Interviewer: A lone tryptophan sits among charged side chains in a helical site on our target, an AAA family ATPase. The binder is an antibody Fv.

The target sequence is: MTDEIDIPTEPRAAVDALAVHLTATADRPVPPVTNRWLGEAEAVARDAASDDLDTQTRQKRVRQVATLLESADETGDVVADRHIEAAIECCQVILGNE

The starting Fv is: VH: QVQLQESGPGLVKPSETLSLTCTVSGFSDSDDYWHWVRQAPGKGLEWLGVIDGSGITEYNTPFTSRLTISVDTSKNQFSLKLSSVTAADTAVYYCARYTLDDRDHWGQGTLVTVSS VL: EIVLTQSPDFQSVTPKEKVTITCRASQSIDTILHWYQQKPDQSPKLLIKHDDELESGIPSRFSGSGSGTDFTLTINSLEAEDAATYYCQQYLADPLTFGQGTKLEIK

Backbone model:
Amino acid sequence: MTDEIDIPTEPRAAVDALAVHLTATADRPVPPVTNRWLGEAEAVARDAASDDLDTQTRQKRVRQVATLLESADETGDVVADRHIEAAIECCQVILGNE
Amino acid sequence: QVQLQESGPGLVKPSETLSLTCTVSGFSDSDDYWHWVRQAPGKGLEWLGVIDGSGITEYNTPFTSRLTISVDTSKNQFSLKLSSVTAADTAVYYCARYTLDDRDHWGQGTLVTVSS
Amino acid sequence: EIVLTQSPDFQSVTPKEKVTITCRASQSIDTILHWYQQKPDQSPKLLIKHDDELESGIPSRFSGSGSGTDFTLTINSLEAEDAATYYCQQYLADPLTFGQGTKLEIK
């Protein structure tokens, strides 16, 4: 059942999906400290989704997102945790860490 | 345009409680994180803590026993109380707010002097 | 606690010169860093976010770069209004911390 979420295989589409998944955590019952870090990650992911960035800068922003997500603990909310997992997979697609 | 204003007594006696209020005007947005930062005369910036809209706080380690940050969302205000003050707590105190999309809103700062 | 150490503490500079300010972190913060500008008797102003993204309204003469533990703020052609104190700030972990500041003055 962990494979229910489709992760785009095209890196640019994965950037958009990354931002969507992090936005989806905003309304979930997530511990407040964890939610602050998810909010920081969401803000950076939105910057990464801008059409104005070159590929190198976009990948830098995605790396920043991945690092911020490492600071976030498990939330205890199943839906939020699935979105966080999907966001991490998007980062891996974008950064080429298969 | 969002504006923040610190208010409170400019003079506090040693061992008493420093109490400040930050009032937000202009507009109110969702998911705000409210910070307090201080700056001793001639010194750098020191982060004190943060509170979210639900009232959950995180404090800088040296202040965990003396600092209380609270929020009143119905009045667009958040507050700082620092107990047992000494001359070392003399500083300009800033409140700051950020949203996910707009992170650079600081108050003008208010000097609090702890006289000994 | 992540300690940020800036260099230099103070620099007297001539307009039109290139200015470089460094910030060194006590442990890796990847690129999770902001730069603030503070003019005398004013509150701090966010200058550069996420290491290298200029805040809206900030002149293009400002730039940031770095990764890991070493970061640089550059002013490519100093203007008189750039006389201020500059702070780096990490946002990777609580407590949030600032560098001790770098004061720039005009010669």
């Amino acid at each position: 059942m962990t494979d229910e979420i489709d992760i785009p295989t095209e890196p640019r589409a994965a950037v958009d999906a990354l931002a969507v998944h992090l936005t989806a955590t905003a309304d979930r019952p997530v511990p407040p400290v964890t939610n602050r870090w998810l909010g920081e990650a969401e803000a950076v992911a939105r910057d990464a989704a801008s059409d104005d960035l070159d590929t190198q800068t976009r990948q830098k922003r995605v790396r920043q997102v991945a690092t911020l997500l490492e600071s976030a603990d498990e939330t205890g909310d199943v839906v939020a945790d699935r979105h966080i997992e999907a966001a991490i997979e998007c980062c891996q697609v974008i950064l080429g860490n298969e | 345009q969002v504006q923040l204003q610190e208010s409170g007594p400019g003079l506090v006696k040693p061992s008493e409680t420093l109490s400040l209020t930050c009032t937000v005007s202009g507009f109110s947005d969702s998911d705000d994180y409210w910070h307090w930062v201080r700056q001793a005369p001639g010194k750098g910036l020191e982060w004190l803590g943060v509170i979210d809209g639900s009232g959950i706080t995180e404090y800088n380690t040296p202040f965990t026993s003396r600092l209380t940050i609270s929020v009143d969302t119905s009045k667009n205000q958040f507050s700082l109380k620092l107990s047992s003050v000494t001359a070392a707590d003399t500083a300009v105190y800033y409140c700051a707010r950020y949203t996910l999309d707009d992170r650079d809103h600081w108050g003008q700062g208010t000097l609090v002097t702890v006289s000994s | 606690e992540i300690v940020l150490t800036q260099s230099p503490d103070f620099q007297s500079v001539t307009p039109k010169e290139k200015v470089t300010i460094t910030c060194r972190a006590s442990q890796s913060i990847d690129t999770i860093l902001h730069w603030y500008q503070q003019k005398p008797d004013q509150s701090p102003k966010l200058l550069i976010k996420h290491d290298d993204e200029l805040e809206s309204g900030i002149p293009s003469r400002f730039s940031g770069s770095g990764s890991g533990t070493d970061f640089t703020l550059t002013i490519n052609s100093l203007e008189a209004e750039d006389a201020a104190t500059y702070y780096c700030q990490q946002y990777l972990a609580d407590p949030l911390t600032f560098g001790q500041g770098t004061k720039l003055e005009i010669k």

How should we read its mutants?

Designer: The structures are computed, and every effect on binding is an estimate that no experiment has checked. Each mutant is compared with the template, meaning the best design so far. Numbering is sequential along each chain. HC and LC mark the antibody's heavy and light chains, and residues without either label belong to the target.

Interviewer: In CDR-L2, LC Asp52 forms salt bridges with Lys60 and Arg61, while LC Glu53 pairs with Arg61 but lies near the acidic Asp47. Is the LC D52S/E53K mutant worse at binding than the template?

Designer: Yes, it is predicted to be far worse, with no reliable bound arrangement. Removing two acids and adding a lysine probably turns attraction to this basic patch into repulsion, though the replacements cannot be judged separately.

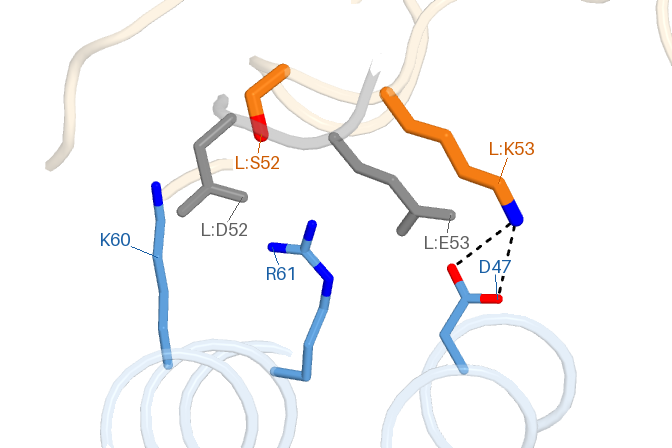
LC D52S/E53K near Asp47, Lys60 and Arg61, with old side chains gray, new ones orange and target residues blue. Each close-up shows one of several predicted models, with close polar atoms joined by dashes; the text goes by what most predictions agree on, which may be fewer bonds.

Interviewer: HC Leu100 in CDR-H3 rests against Gly39, and LC Ala93 in CDR-L3 grazes Trp37. Briefly: HC L100D/LC A93V and binding?

Designer: No appreciable effect is predicted, so the template stays. The aspartate still meets Gly39, near the like-charged Glu42, and the valine only brushes Trp37. LC Thr31 loses a backbone hydrogen bond to Gln64, apparently at little cost.

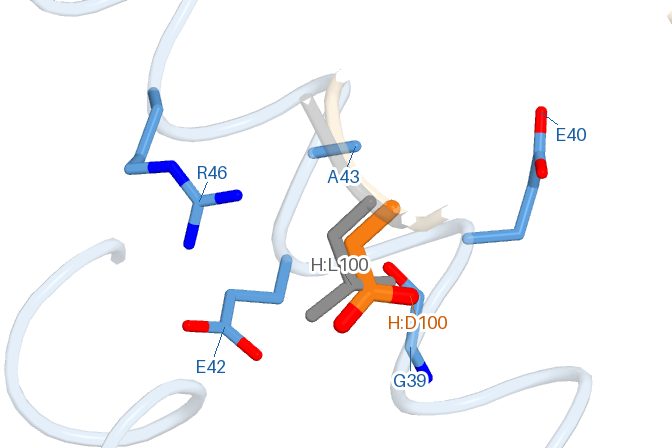
HC L100D beside target Gly39, Glu40, Glu42, Ala43 and Arg46.

Interviewer: HC Ile56 in CDR-H2 lies against Pro32. Would HC I56L disrupt binding to the target?

Designer: No, modelled binding looks undisturbed. Leucine meets the same proline, probably offering an equivalent hydrophobic surface. The template keeps isoleucine.

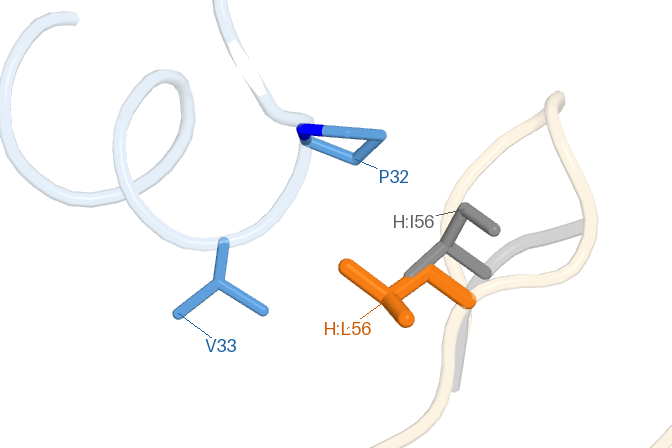
HC I56L beside target Pro32 and Val33.

Interviewer: HC Ser54, in the same loop, has no lasting target contact. Say what HC S54V does to the interaction.

Designer: Nothing notable; the predicted interaction holds. Valine finds no partner either, which may explain the tolerance, although HC Val50 loses contact with Arg36.

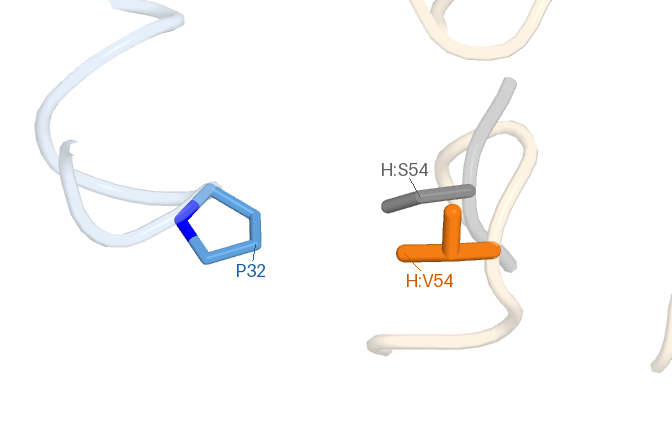
HC S54V with target Pro32.

Interviewer: LC Asp94 in CDR-L3 forms a salt bridge with Arg36. Is LC D94S worse at binding than the template?

Designer: Yes, it is predicted to be worse. Its placement is too uncertain to assign contacts, but neutral serine cannot supply the salt bridge, which is the likely cost.

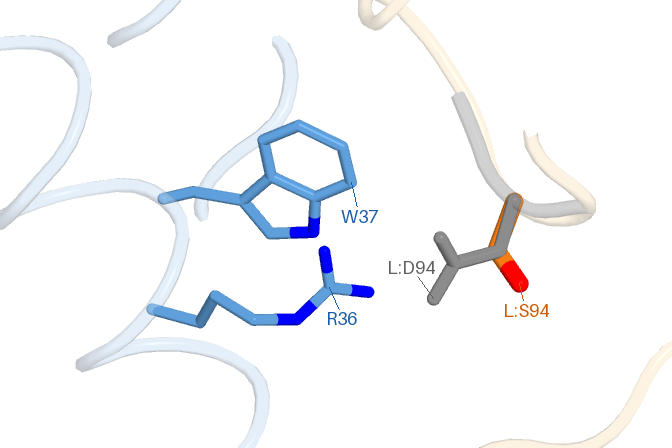
LC D94S, laid onto the earlier design's pose, with target Arg36 and Trp37.

Interviewer: HC Tyr33 in CDR-H1 hydrogen-bonds to Asn35 and leans on Arg36. Briefly: HC Y33L and binding?

Designer: Essentially no computed effect. Leucine only skims Asn35, Arg36 and Gly39, and HC Val50 leaves Arg36. The light chain may compensate: LC Tyr91 and LC Leu92 gain backbone hydrogen bonds to Arg36 and Trp37 respectively, and LC Leu96 meets Arg36.

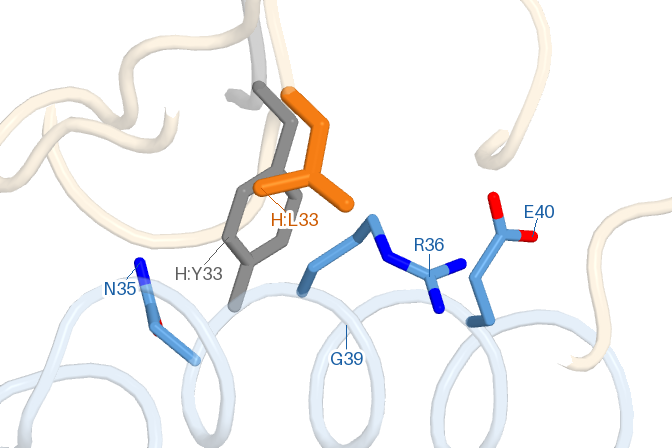
HC Y33L, with the old binder laid onto the new pose, near target Asn35, Arg36, Gly39 and Glu40.

Interviewer: HC Val50 in CDR-H2 also touches Arg36. Would HC V50N disrupt binding?

Designer: Yes, predicted binding is weaker, and no dependable pose emerges. Other mutants lose that contact without penalty, so the trouble may instead be a polar amide in a spot suited to a nonpolar side chain.

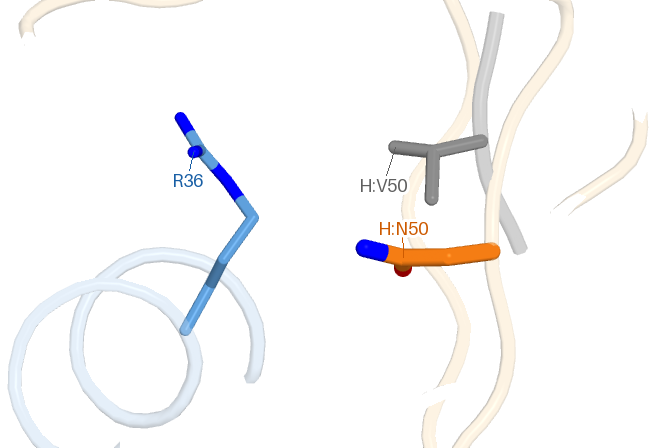
HC V50N beside target Arg36.

Interviewer: Back to HC Ser54, which has no steady partner. What does HC S54K do to the interaction?

Designer: Little; the modelled interaction holds. Lysine also stays unengaged, suggesting a permissive position. HC Tyr33 gains a hydrogen bond to the Asn35 backbone, and LC His50 a backbone hydrogen bond to Arg61, but the template stays.

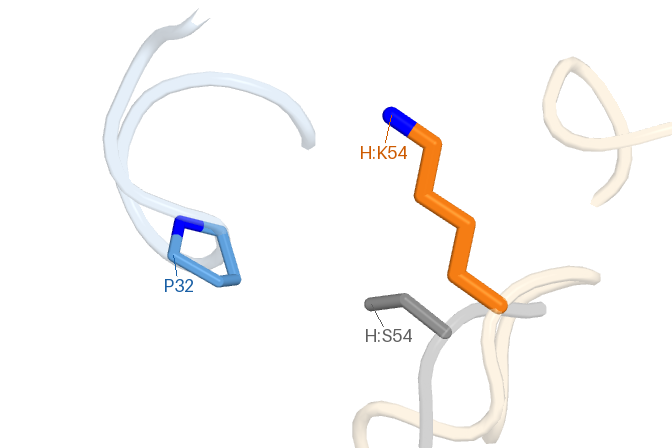
HC S54K with target Pro32.

Interviewer: HC Arg103 in CDR-H3 makes no persistent contact, while LC Glu53 pairs with Arg61 near Asp47. Is HC R103Y/LC E53I worse at binding than the template?

Designer: No, they are predicted to be comparable. The tyrosine finds no partner, the isoleucine lies against Arg61, and HC Val50 loses Arg36. New packing and relief from Asp47 repulsion may offset the lost salt bridge.

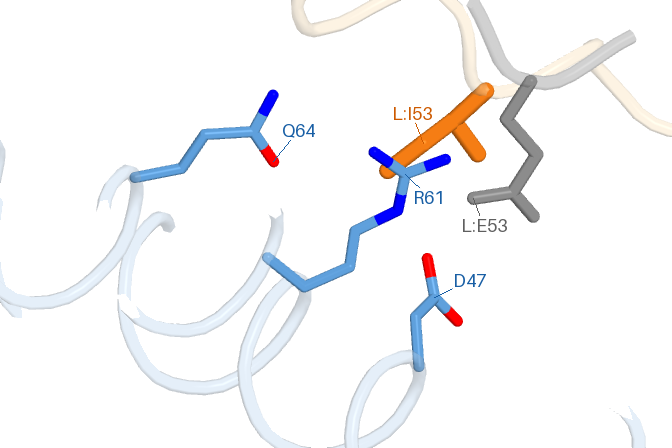
LC E53I among target Asp47, Arg61 and Gln64.

Interviewer: LC Leu92 in CDR-L3 lightly brushes Trp37, Thr67 and Ser71. Briefly: LC L92Q and binding?

Designer: No real change is predicted. Glutamine rests on Thr67 and makes a backbone hydrogen bond with Ser71. LC Tyr91 trades Leu68 for Trp37 and hydrogen-bonds to Arg36 and Glu40, while LC Thr31 loses its backbone bond to Gln64. Gains and losses seem to cancel.

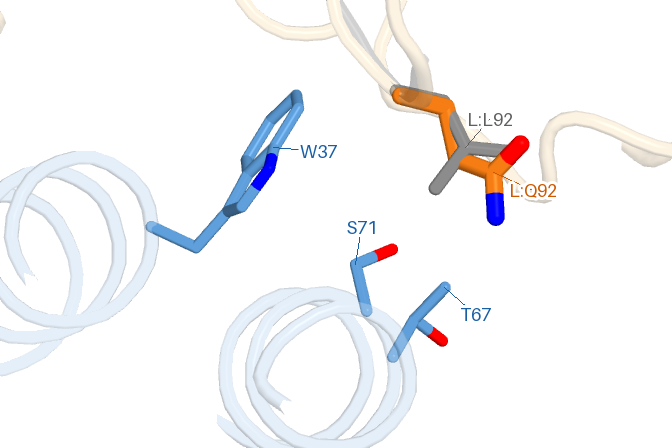
LC L92Q beside target Trp37, Thr67 and Ser71.

Interviewer: LC Asp30 in CDR-L1 touches Thr67 and hydrogen-bonds to it. Would LC D30Y disrupt binding?

Designer: Yes, severely in the prediction, which gives no trustworthy pose. The ring may be too bulky, or the negative charge may matter beside this helix's basic residues.

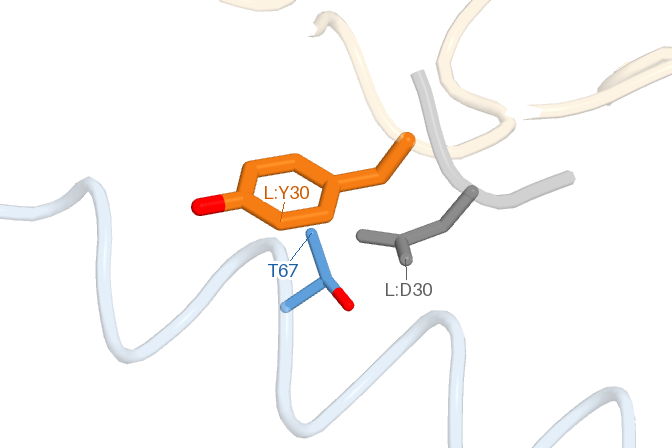
LC D30Y beside target Thr67.

Interviewer: Its neighbour LC Thr31 fits against Lys60 and Gln64, with side-chain and backbone hydrogen bonding to the latter. Say what LC T31R does to the interaction.

Designer: It greatly loosens the predicted interaction, leaving the placement unresolved. A long, positive arginine probably crowds the spot and repels Lys60. The starting design remains the template.

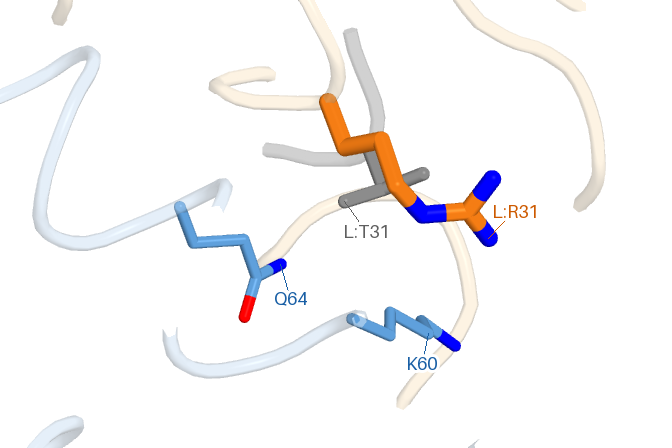
LC T31R beside target Lys60 and Gln64.

Interviewer: HC Tyr98 in CDR-H3 has no steady contact with the target. Is HC Y98L worse at binding than the template?

Designer: No, it is predicted to be far better, and it becomes the template. Leucine has no steady contact either, but the interface shifts. LC Ile32 reaches Thr67, and LC His50 moves its backbone hydrogen bond from Gln64 to Lys60 while gaining a different bond to Gln64. The hydrogen bonds from HC Tyr33 to Asn35 and LC Asp30 to Thr67 disappear. These exchanges don't explain so large a gain; perhaps the smaller side chain lets the loops settle better.

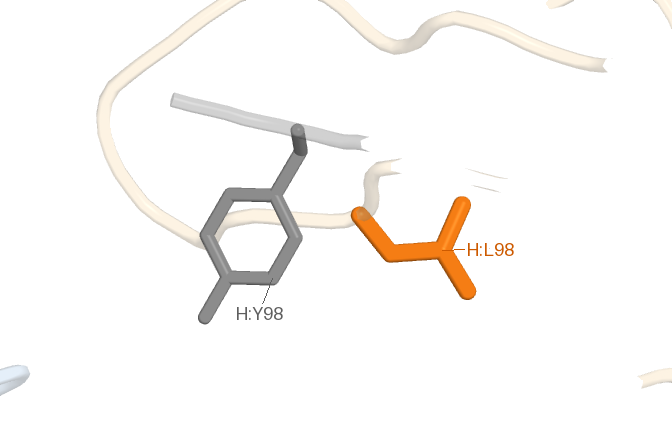
HC Y98L, with the old binder laid onto the new pose and no target residue close enough to draw.

Interviewer: HC Asp101 in CDR-H3, originally paired with Arg46, rests on Ala43 in this template. Briefly: HC D101I and binding?

Designer: It improves predicted binding and is carried forward. Isoleucine spans Ala43, Asp47 and Arg61, and a nonpolar group plausibly suits that surface better than an acid near Asp47. HC Leu100 gains a backbone hydrogen bond to Glu40, while Gln64 loses its backbone bond with LC Thr31 and its packing with LC His50.

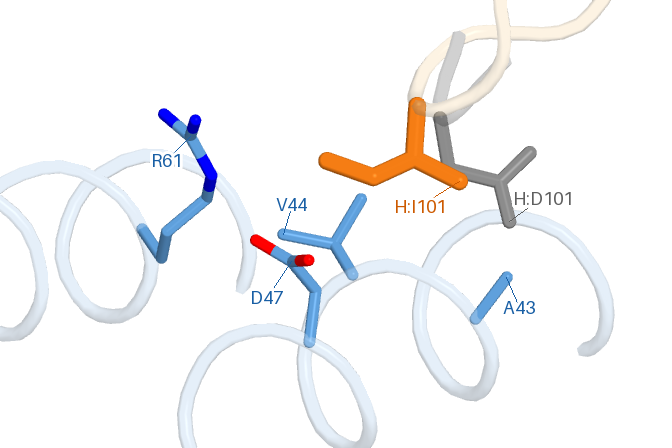
HC D101I among target Ala43, Val44, Asp47 and Arg61.

Interviewer: LC Asp94 now touches Trp37 as well as pairing with Arg36. Would LC D94I disrupt binding?

Designer: Yes, binding is expected to weaken, so aspartate stays. Isoleucine keeps the Trp37 contact, and LC His50 settles back against Gln64, but packing apparently cannot replace the salt bridge.

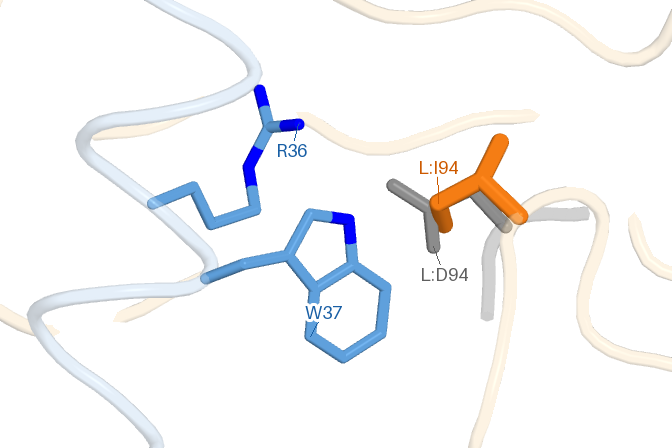
LC D94I beside target Arg36 and Trp37.

Interviewer: HC Ile56 still meets Pro32, and LC Ala93 grazes Trp37. Say what HC I56Y/LC A93K does to the interaction.

Designer: It tightens the modelled interaction, and both replacements join the template. Tyrosine covers Pro32, Val33 and Arg36, lysine only skims Trp37 and Ser71, and LC Asp94 adds packing against Arg36. The broader ring is a plausible contributor, but neither replacement appears alone, so the credit belongs to the pair.

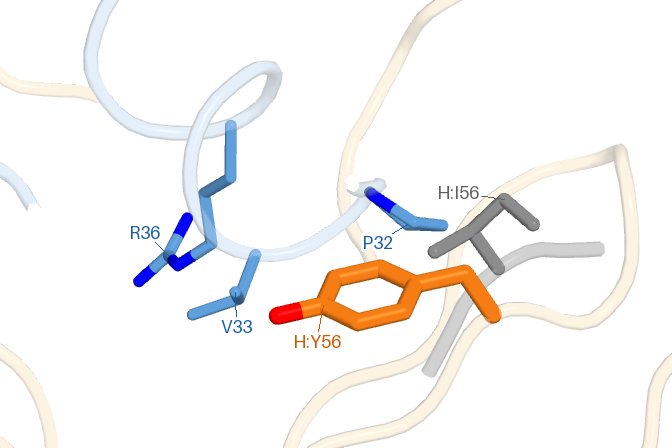
HC I56Y beside target Pro32, Val33 and Arg36.

Interviewer: LC Glu53 now forms salt bridges with Lys60 and Arg61, while LC Asp94 pairs with Arg36 and lies against it and Trp37. Is LC E53Q/D94Y worse at binding than the template?

Designer: Yes, it is predicted to be far worse and is not kept. Glutamine hydrogen-bonds to Arg61, and tyrosine to Arg36 while touching it and Trp37. HC Tyr56 loses its Arg36 contact. Neutral hydrogen bonds seem poor substitutes for these charge pairs, though each replacement's share is unknown.

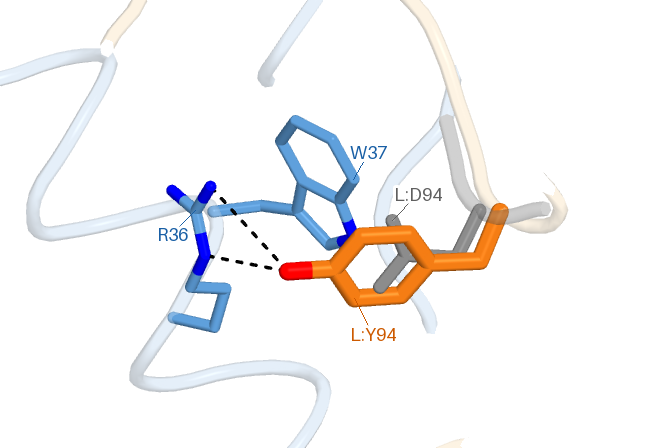
LC D94Y beside target Arg36 and Trp37.

Interviewer: Which design comes out best overall?

Designer: The one carrying HC I56Y/Y98L/D101I and LC A93K. It is predicted to bind far better than the start, with a confidently modelled interface.

Its sequence is: VH: QVQLQESGPGLVKPSETLSLTCTVSGFSDSDDYWHWVRQAPGKGLEWLGVIDGSGYTEYNTPFTSRLTISVDTSKNQFSLKLSSVTAADTAVYYCARLTLIDRDHWGQGTLVTVSS VL: EIVLTQSPDFQSVTPKEKVTITCRASQSIDTILHWYQQKPDQSPKLLIKHDDELESGIPSRFSGSGSGTDFTLTINSLEAEDAATYYCQQYLKDPLTFGQGTKLEIK

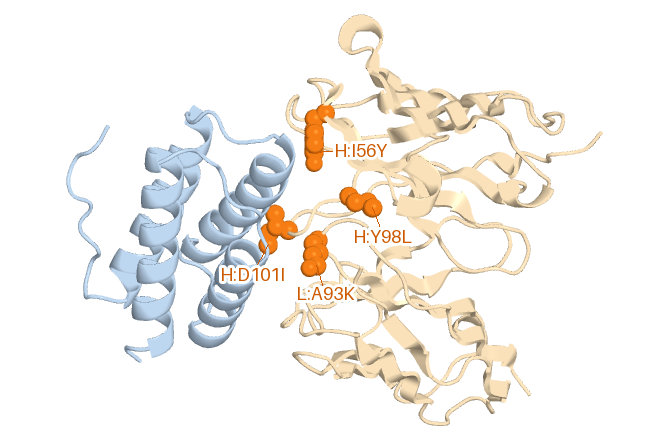
The whole final complex, with the target pale blue, the binder pale orange and side chains that differ from the start as orange spheres.

Interviewer: What does this target want from a binder?

Designer: The predictions favor acids facing its basic residues: LC Asp94 at Arg36, and LC Asp52 and LC Glu53 at the Lys60 and Arg61 patch, although isoleucine at LC 53 is tolerated in one paired mutant. They favor compact LC Asp30 and LC Thr31 along the helix bearing Gln64 and Thr67, supported by LC Ile32, LC His50 and LC Leu92, with LC Tyr91 against Trp37 and Glu40.

On the heavy chain, they favor aliphatic side chains in CDR-H3: leucine at HC 98 despite its lack of direct contact, HC Leu100 against Val44 and Leu68, and isoleucine at HC 101 beside Ala43 and Asp47. Tyrosine at HC 56, over Pro32 and Val33, is favored together with lysine at LC 93, while HC 54 looks permissive. They argue against tyrosine at LC 30, arginine at LC 31, asparagine in place of HC Val50, making the CDR-L2 acidic pair positive, and giving up the aspartate that faces Arg36.